# Mutations in a nanobody against a Sulfolobaceae toxin-antitoxin repressor

The target was the cytotoxic translational repressor of a toxin-antitoxin stability system from Sulfolobaceae.

Target sequence: MRGLNHYKLFLFKAPQRLRRESDKDYAYKILQLVSINLNLGKPLRYKIYNEGNYKKIHAITDKGLIIVKYVEEKEAIAIVKIRKQIRTRFRYFK

Starting nanobody, numbered sequentially along the chain: EVQLVESGGGLVQPGGSLRLSCAASGFTLSTKLIAWFRQAPGKEREGVSGIISALRTIYYADSVKGRFTISSDNAKNTVYLQMNSLRPEDTAVYYCARIRAGTPVGLSPSTADYWGKGTLVTVSS

In silico complex, binder last:
Amino acid sequence: MRGLNHYKLFLFKAPQRLRRESDKDYAYKILQLVSINLNLGKPLRYKIYNEGNYKKIHAITDKGLIIVKYVEEKEAIAIVKIRKQIRTRFRYFK
Amino acid sequence: EVQLVESGGGLVQPGGSLRLSCAASGFTLSTKLIAWFRQAPGKEREGVSGIISALRTIYYADSVKGRFTISSDNAKNTVYLQMNSLRPEDTAVYYCARIRAGTPVGLSPSTADYWGKGTLVTVSS
């Protein structure tokens, strides 16, 4: 497992998923939770990846880059880098 | 009952290595954020490293990056901290802790819900 340089980590419980929520709806709800609580700005664009045992969101916001790894309704972790790389694509994601 | 038991501390010369272990019981370790903290005499407890292996995520404090490696053995429900290139400044009691989930919270002593009793590491000539 690889370490992450220059990132802050935030642990949380992934919210309840409602039956009517698509994968994209649920992912956006998670991003809003993270962005609001950490004051990271509006999610501008994001992609969802299925990693088998967990899902991963890569997002760009007004103020930074967010990666969220989660199992639905279980533990989740947000990996956040503030600001300096907002204008470039994620190039450290695997 | 949730328990965290640290071991592997001791006396080592500068430049030496130690491997700390944190054996967990009462919960599945891989699904929780487990972190090492340390407290030097006269200083506040500080975060060193953390892992949540089910999400393949690891954290290091800047002061230990490149020298310390955190890992887990899920079959043994145990987390390890390999400490290389030890310095006198690394002298501290090292604690294993489980981090409470909730609203998004950072890694700090105030976010731990369970602590081990600690293991002493002394780096001295």

All structures and binding changes described here were predicted by computation, and none was confirmed by measurement.

## Trial 1: K32R+L55M

K32R+L55M was predicted to diminish binding sharply relative to the template, the best design so far and initially the starting nanobody. The binder's Lys32, in CDR1, had no steady contact, whereas Leu55, in CDR2, nestled among the target's Tyr54, Lys69, Tyr70, Glu75, Ala76 and Ile77. The variant could not be placed reliably. Flexible methionine may have filled this site less well than branched leucine, although the mutations were not separated.

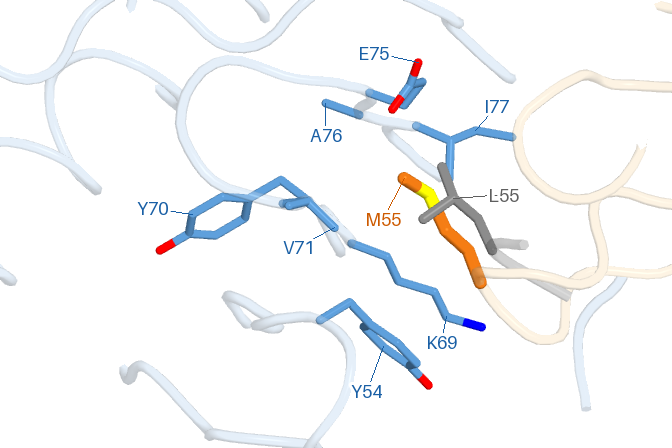
L55M is shown with target residues including Tyr54, Tyr70 and Ile77, with the old side chain gray, the new one orange and the target's residues blue. Each close-up shows one of several predicted models, with close polar atoms joined by dashes; the description keeps to bonds found in a majority of the models.

## Trial 2: T57I+P104T

The calculation strongly disfavored T57I+P104T. In the template, Thr57 of CDR2 hydrogen-bonded to the target's Lys69, and Pro104 of CDR3 rested against the target's Leu38. Isoleucine lacks the hydroxyl for such a bond, while threonine brings polarity to a hydrophobic contact. Either could have contributed, but no dependable model of the complex emerged.

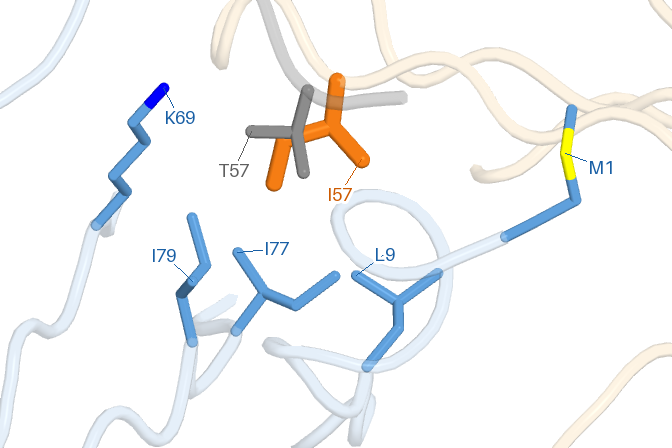
T57I is shown with the target's Leu9, Lys69, Ile77 and Ile79.

## Trial 3: T57Y

On its own, T57Y was computed to be unfavorable. The tyrosine gave up the hydrogen bond to the target's Lys69 and lay against its Ile77 and Ile79. The binder shifted, bringing its own Ile52 against Ile77 as well. The added hydrophobic contact apparently did not repay the loss of a short, well-placed polar side chain.

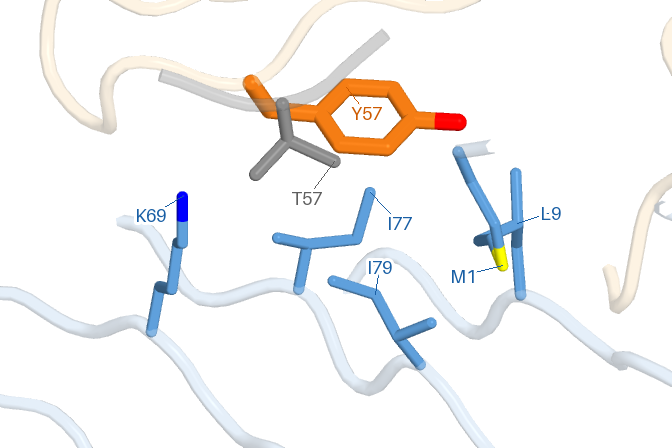
T57Y is shown with the target's Lys69, Ile77 and Ile79.

## Trial 4: L33R+L55E

A large drop in binding was predicted for L33R+L55E. Leu33 of CDR1 had grazed the target's Leu11 and Ile77, and the binder's Leu55 had been surrounded by target residues. Both mutations put charge where a nonpolar side chain had met the target, which probably made shedding water costly. The variant's position on the target remained uncertain.

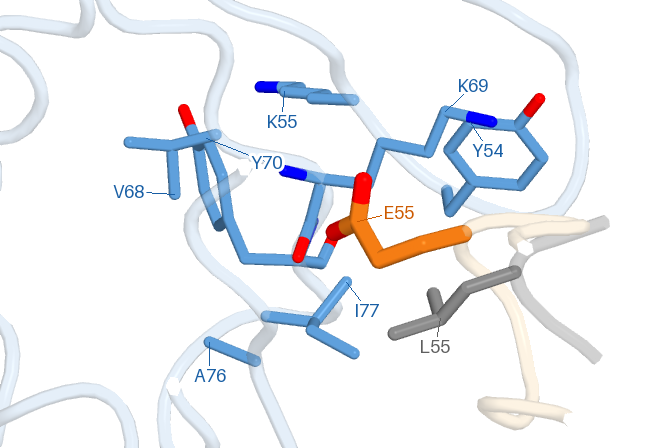
L55E is shown with the target's Tyr54, Lys69, Tyr70 and Ile77, with the variant laid onto the earlier design's pose.

## Trial 5: S53Y+T57D

S53Y+T57D, both in CDR2, was heavily disfavored by the calculation. Ser53 had no stable contact to lose, but Thr57 had hydrogen-bonded to the target's Lys69. Aspartate might in principle pair with lysine, yet no credible binding arrangement was found. The effect of its charge could not be distinguished from that of the bulky tyrosine.

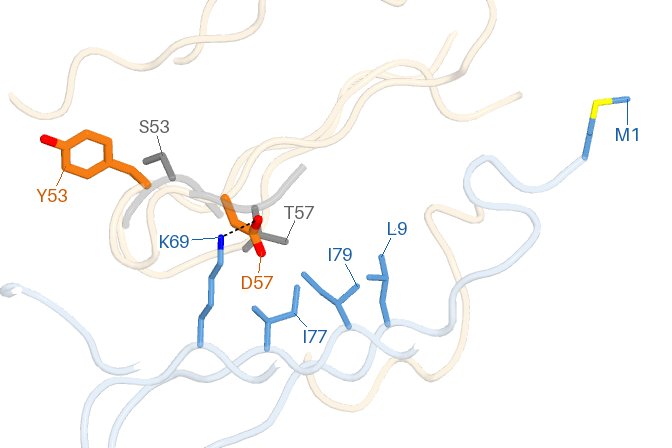
T57D and S53Y are shown in a close-up that includes the target's Lys69, Ile77 and Ile79.

## Trial 6: P104L

P104L was predicted to boost binding and entered the template. The proline had touched the target's Leu38. In a shifted pose, the leucine lay against the target's Leu9 and formed a backbone-to-backbone hydrogen bond with it, while the binder's Ala101 lost contact with the target's Leu11. Proline has no amide hydrogen and restricts the backbone, so replacing it plausibly let CDR3 align with this target strand while keeping a hydrophobic side chain.

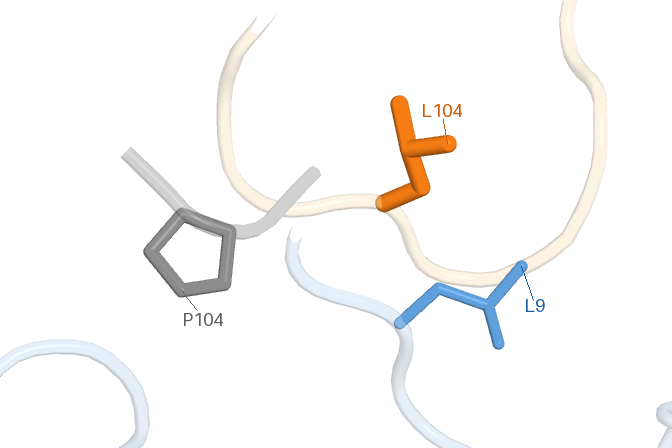
P104L is shown with the target's Leu9, with the old binder laid onto the new pose.

## Trial 7: T31S+K32Y

The calculation favored T31S+K32Y, and both CDR1 mutations were carried forward. Thr31 had leaned on the target's Glu75, which the smaller serine only brushed. Neither lysine nor tyrosine at binder position 32 engaged the target consistently, so the contacts did not explain the gain.

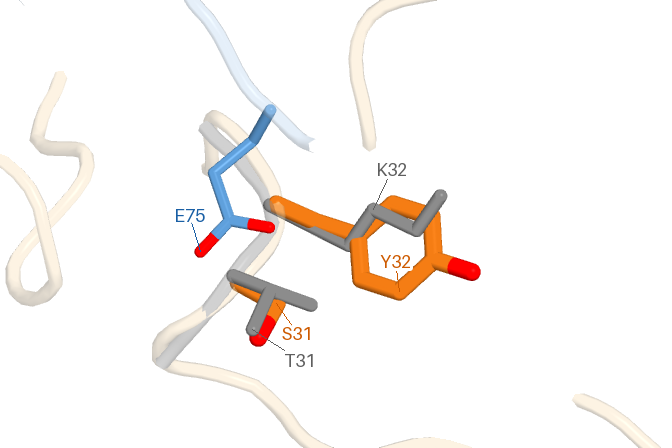
T31S and K32Y are shown with the target's Glu75.

## Trial 8: T57Y+L107E

T57Y+L107E was computed to be highly unfavorable. In the updated template, Thr57 both hydrogen-bonded to the target's Lys69 and touched its Ile77. Tyrosine again traded that bond for hydrophobic contacts, here with the target's Leu9, Ile77 and Ile79. Position 107 in CDR3 had no steady contact as leucine or glutamate, although an indirect effect remained possible.

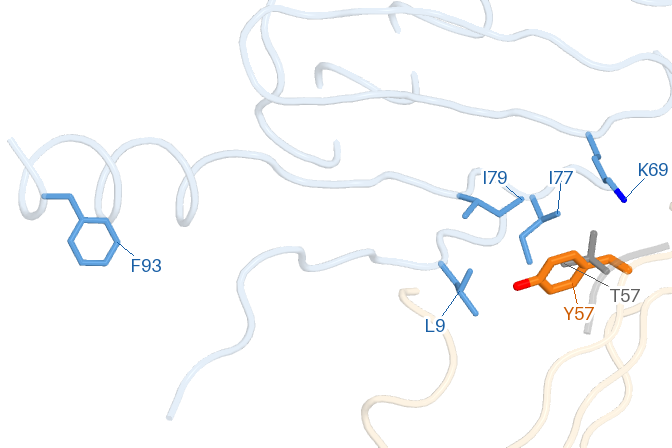
T57Y is shown with the target's Leu9, Lys69, Ile77, Ile79 and Phe93.

## Trial 9: L107F

L107F was predicted to diminish binding. Where leucine had made no lasting contact, phenylalanine just reached the target's Leu9, and the pose shifted. The ring may have disturbed the seating of CDR3 for little added contact.

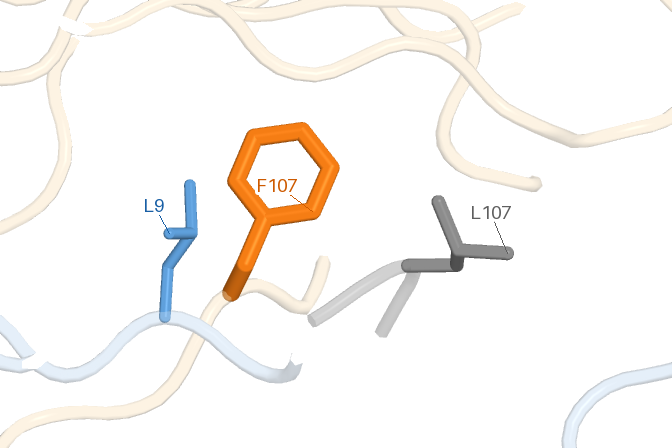
L107F is shown with the target's Leu9, with the old binder laid onto the new pose.

## Trial 10: T57Y+T103S

The calculation strongly disfavored T57Y+T103S. The template's Thr57 had hydrogen-bonded to the target's Lys69, and Thr103 in CDR3 had paired its backbone with that of the target's Leu11. Serine can make the same backbone bond but favors an extended chain less than threonine does. With no trustworthy complex to inspect, its contribution was unclear.

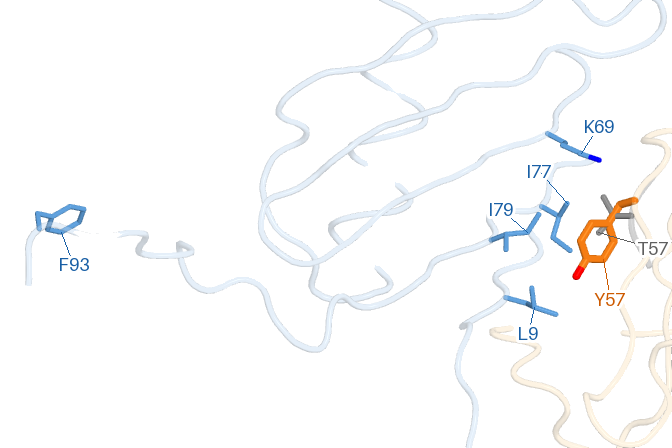
T57Y is shown with the target's Leu9, Lys69, Ile77 and Ile79.

## Trial 11: R56W+T103W

R56W+T103W was predicted to diminish binding greatly. In CDR2, Trp56 kept arginine's contact with the target's Tyr54 and its backbone bond to Lys69, and also reached Asn53. Trp103 spread over the target's Lys8, Leu9, Phe10 and Leu38 but lost the backbone bond to Leu11.

As the binder shifted, its Leu104 moved from the target's Leu38 to Leu11, and its Ile52 and Thr57 parted from the target's Glu75 and Ile77, respectively. The large rings seemed to gain surface at the expense of strand pairing and the existing fit.

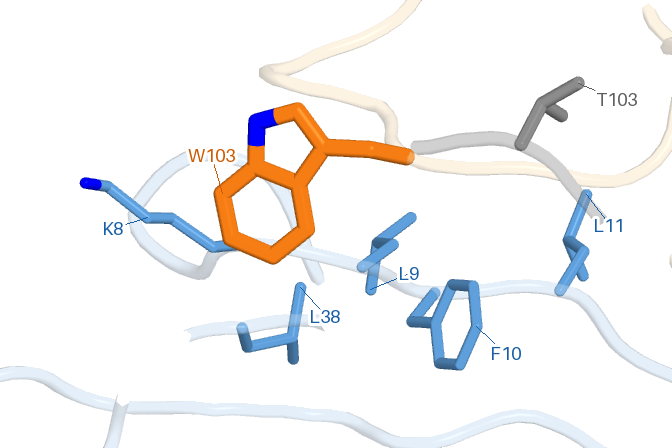
T103W is shown with the target's Lys8, Leu9, Phe10, Leu11 and Leu38.

## Trial 12: T57Y

Applied alone to the current template, T57Y was computed to be very unfavorable. It removed the threonine that engaged the target's Lys69 and Ile77, and the binder could no longer be positioned with confidence. This mutation was thus sufficient for a loss like those of trials 8 and 10, which revealed little about L107E or T103S.

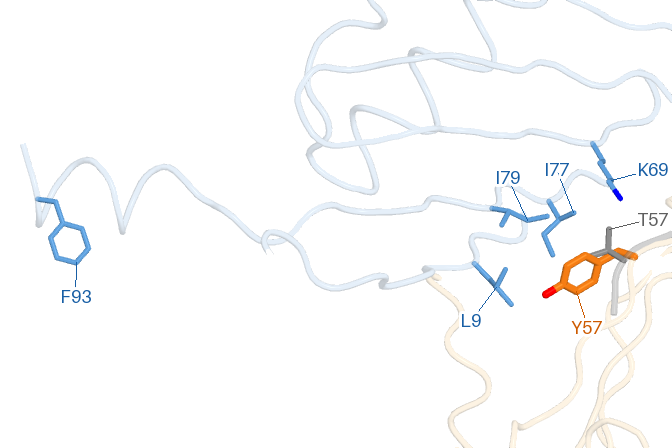
T57Y is shown with the target's Lys69, Ile77, Ile79 and Phe93.

## Trial 13: R56H

R56H was predicted to leave binding essentially unchanged and was not adopted. Like arginine, histidine rested on the target's Tyr54 and kept the backbone hydrogen bond to Lys69. Arginine's length and full positive charge therefore appeared dispensable in this template.

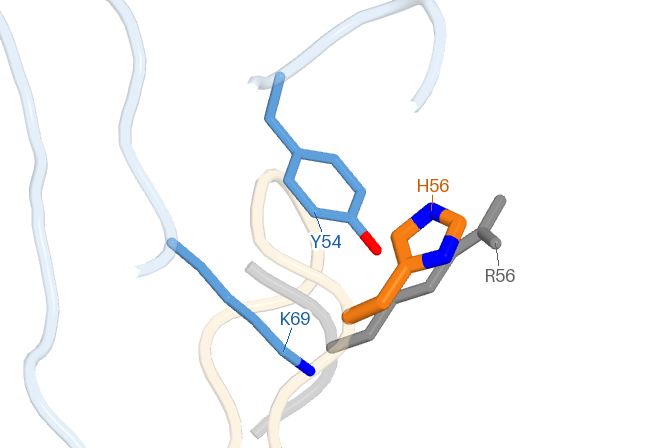
R56H is shown with the target's Tyr54 and Lys69.

## Trial 14: L55W

The calculation disfavored L55W by a wide margin. Leucine had fitted between the target's Tyr54 and the strands carrying Tyr70 and Ile77, with its backbone bonded to Lys69. Tryptophan yielded no reliable pose. This single mutation suggested that the site required a particular size and shape as well as hydrophobicity.

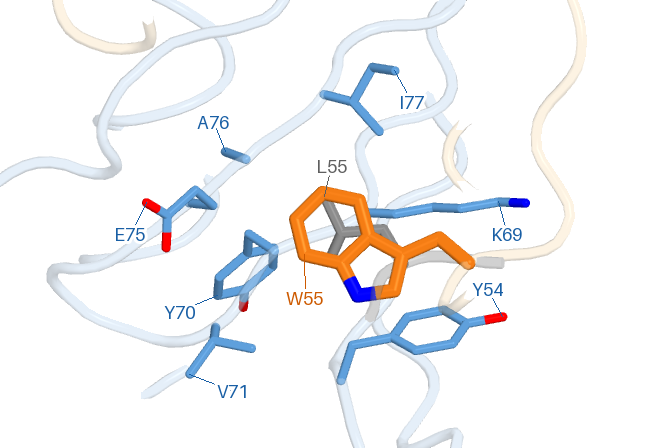
L55W is shown with the target's Tyr54, Lys69, Tyr70 and Ile77.

## Trial 15: S31R+R56G

S31R+R56G was computed to be markedly unfavorable. Where serine had only skimmed the target's Glu75, Arg31 formed a salt bridge with it, but also approached the like charge of the target's Lys74. Gly56 kept the backbone bond to the target's Lys69 but lost the contact with Tyr54, and the binder's Ile99 left the target's Leu11. Repulsion, lost packing and a more flexible CDR2 may together have outweighed the salt bridge.

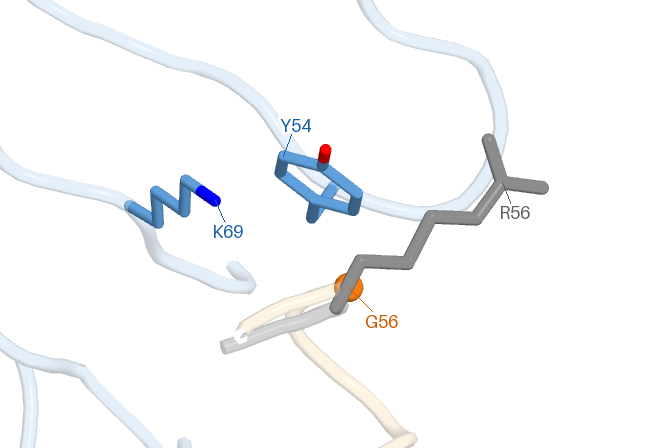
R56G is shown with the target's Tyr54 and Lys69.

## Trial 16: S31T+A54S

S31T+A54S was predicted to boost binding and became the template. Restoring Thr31 renewed the closer contact with the target's Glu75. In CDR2, alanine had lightly touched the target's Tyr54 and Glu75, whereas serine hydrogen-bonded to Glu75. A small hydroxyl donor suits a carboxylate, although neither mutation could be credited alone.

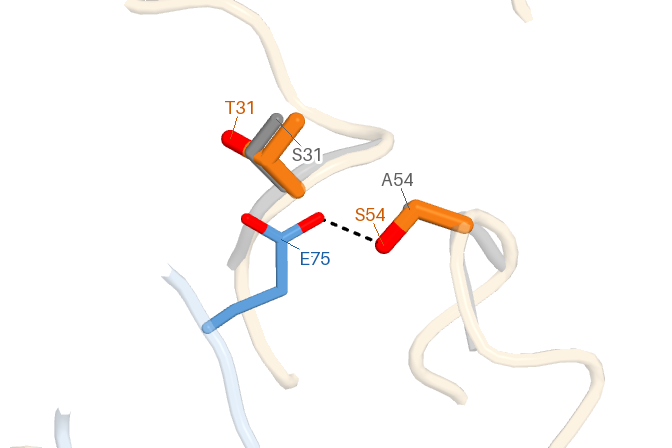
A54S and S31T are shown with the target's Glu75.

## Trial 17: L55F+G102S

The calculation strongly disfavored L55F+G102S. Phe55 kept leucine's contacts, reached the target's Val71 and added a backbone hydrogen bond to its Tyr54. In CDR3, however, Ser102 lost the backbone bond that glycine had made with the target's Leu11, although neighboring Ala101 now touched that residue.

The binder's Ile52 and Ser54 also let go of the target's Glu75, and its Arg56 left the target's Tyr54. The ring may have displaced CDR2, and serine may have resisted a conformation open to glycine.

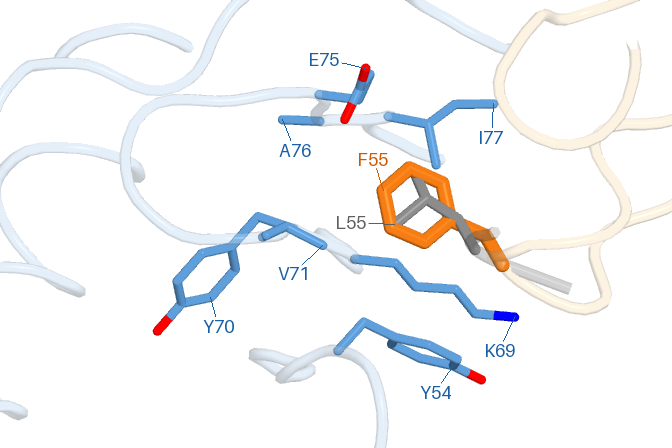
L55F is shown with the target's Tyr54, Lys69, Tyr70, Val71 and Glu75.

## Trial 18: L55F+A101H

A steep fall in binding was predicted for L55F+A101H. Phe55 again occupied leucine's site and added the bond to the target's Tyr54. In CDR3, His101 touched the target's Leu11, whereas alanine had touched Phe12. The binder's Tyr59 gained contact with the target's Tyr7, but its Ile52 and Ser54 lost Glu75, and its Thr57 lost Ile77. Both phenylalanine variants thus gave up the Glu75 contacts of these residues, suggesting crowding by the ring, although L55F was never tested alone.

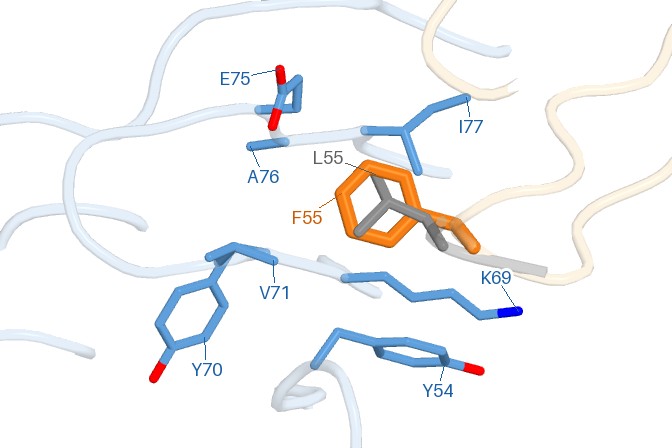
L55F is shown with the target's Tyr54, Tyr70, Glu75, Ala76 and Ile77.

## The resulting design

The best design came from trial 16 and carried K32Y+A54S+P104L, with position 31 returned to threonine. It was predicted to bind far better than the starting nanobody, and its interface was modelled with confidence.

Final sequence: EVQLVESGGGLVQPGGSLRLSCAASGFTLSTYLIAWFRQAPGKEREGVSGIISSLRTIYYADSVKGRFTISSDNAKNTVYLQMNSLRPEDTAVYYCARIRAGTLVGLSPSTADYWGKGTLVTVSS

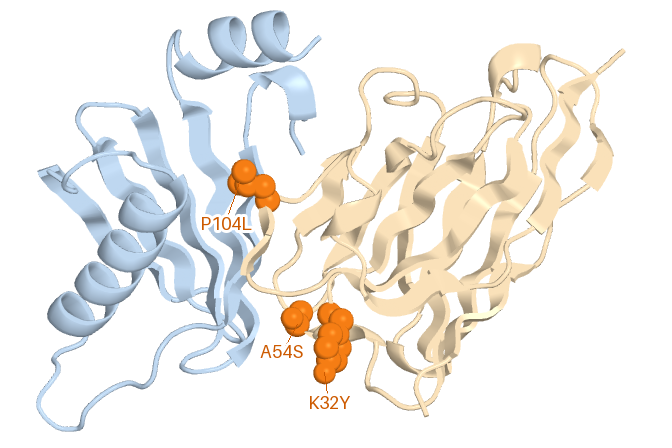
The whole final complex is shown with the target pale blue, the binder pale orange and the side chains that differ from the start as orange spheres.

## What the predictions favored in a binder

In CDR2, the predictions favored leucine at position 55, seated among the target's Tyr54, Tyr70 and Ile77, and threonine at 57, hydrogen-bonded to the target's Lys69. Every variant that replaced either was disfavored. Position 56 accepted arginine or histidine against the target's Tyr54. The target's Glu75 was well served by small hydroxyl-bearing residues, the binder's Thr31 and Ser54, alongside Ile52.

In CDR3, the predictions favored a backbone able to pair with the target's strand. In the final model, Gly102 and Thr103 bonded to the target's Leu11, and Val105 to its Leu9. Leucine was preferred to proline at 104, where it ultimately lay against the target's Lys8, Phe10 and Leu38. The binder's nonpolar Leu33, Ile99 and Ala101 covered the target's Leu11 and Phe12, while its Tyr59 met Leu4 and Leu9 and its framework Asp62 hydrogen-bonded to Asn5.

The calculations argued against aromatic rings at binder positions 55, 57 and 107. Less directly, from paired mutations, they also argued against charge at hydrophobic contacts, added positive charge near the target's Lys74 and changes that broke CDR3 strand pairing. Extra contacts from larger side chains did not pay when they displaced existing hydrogen bonds.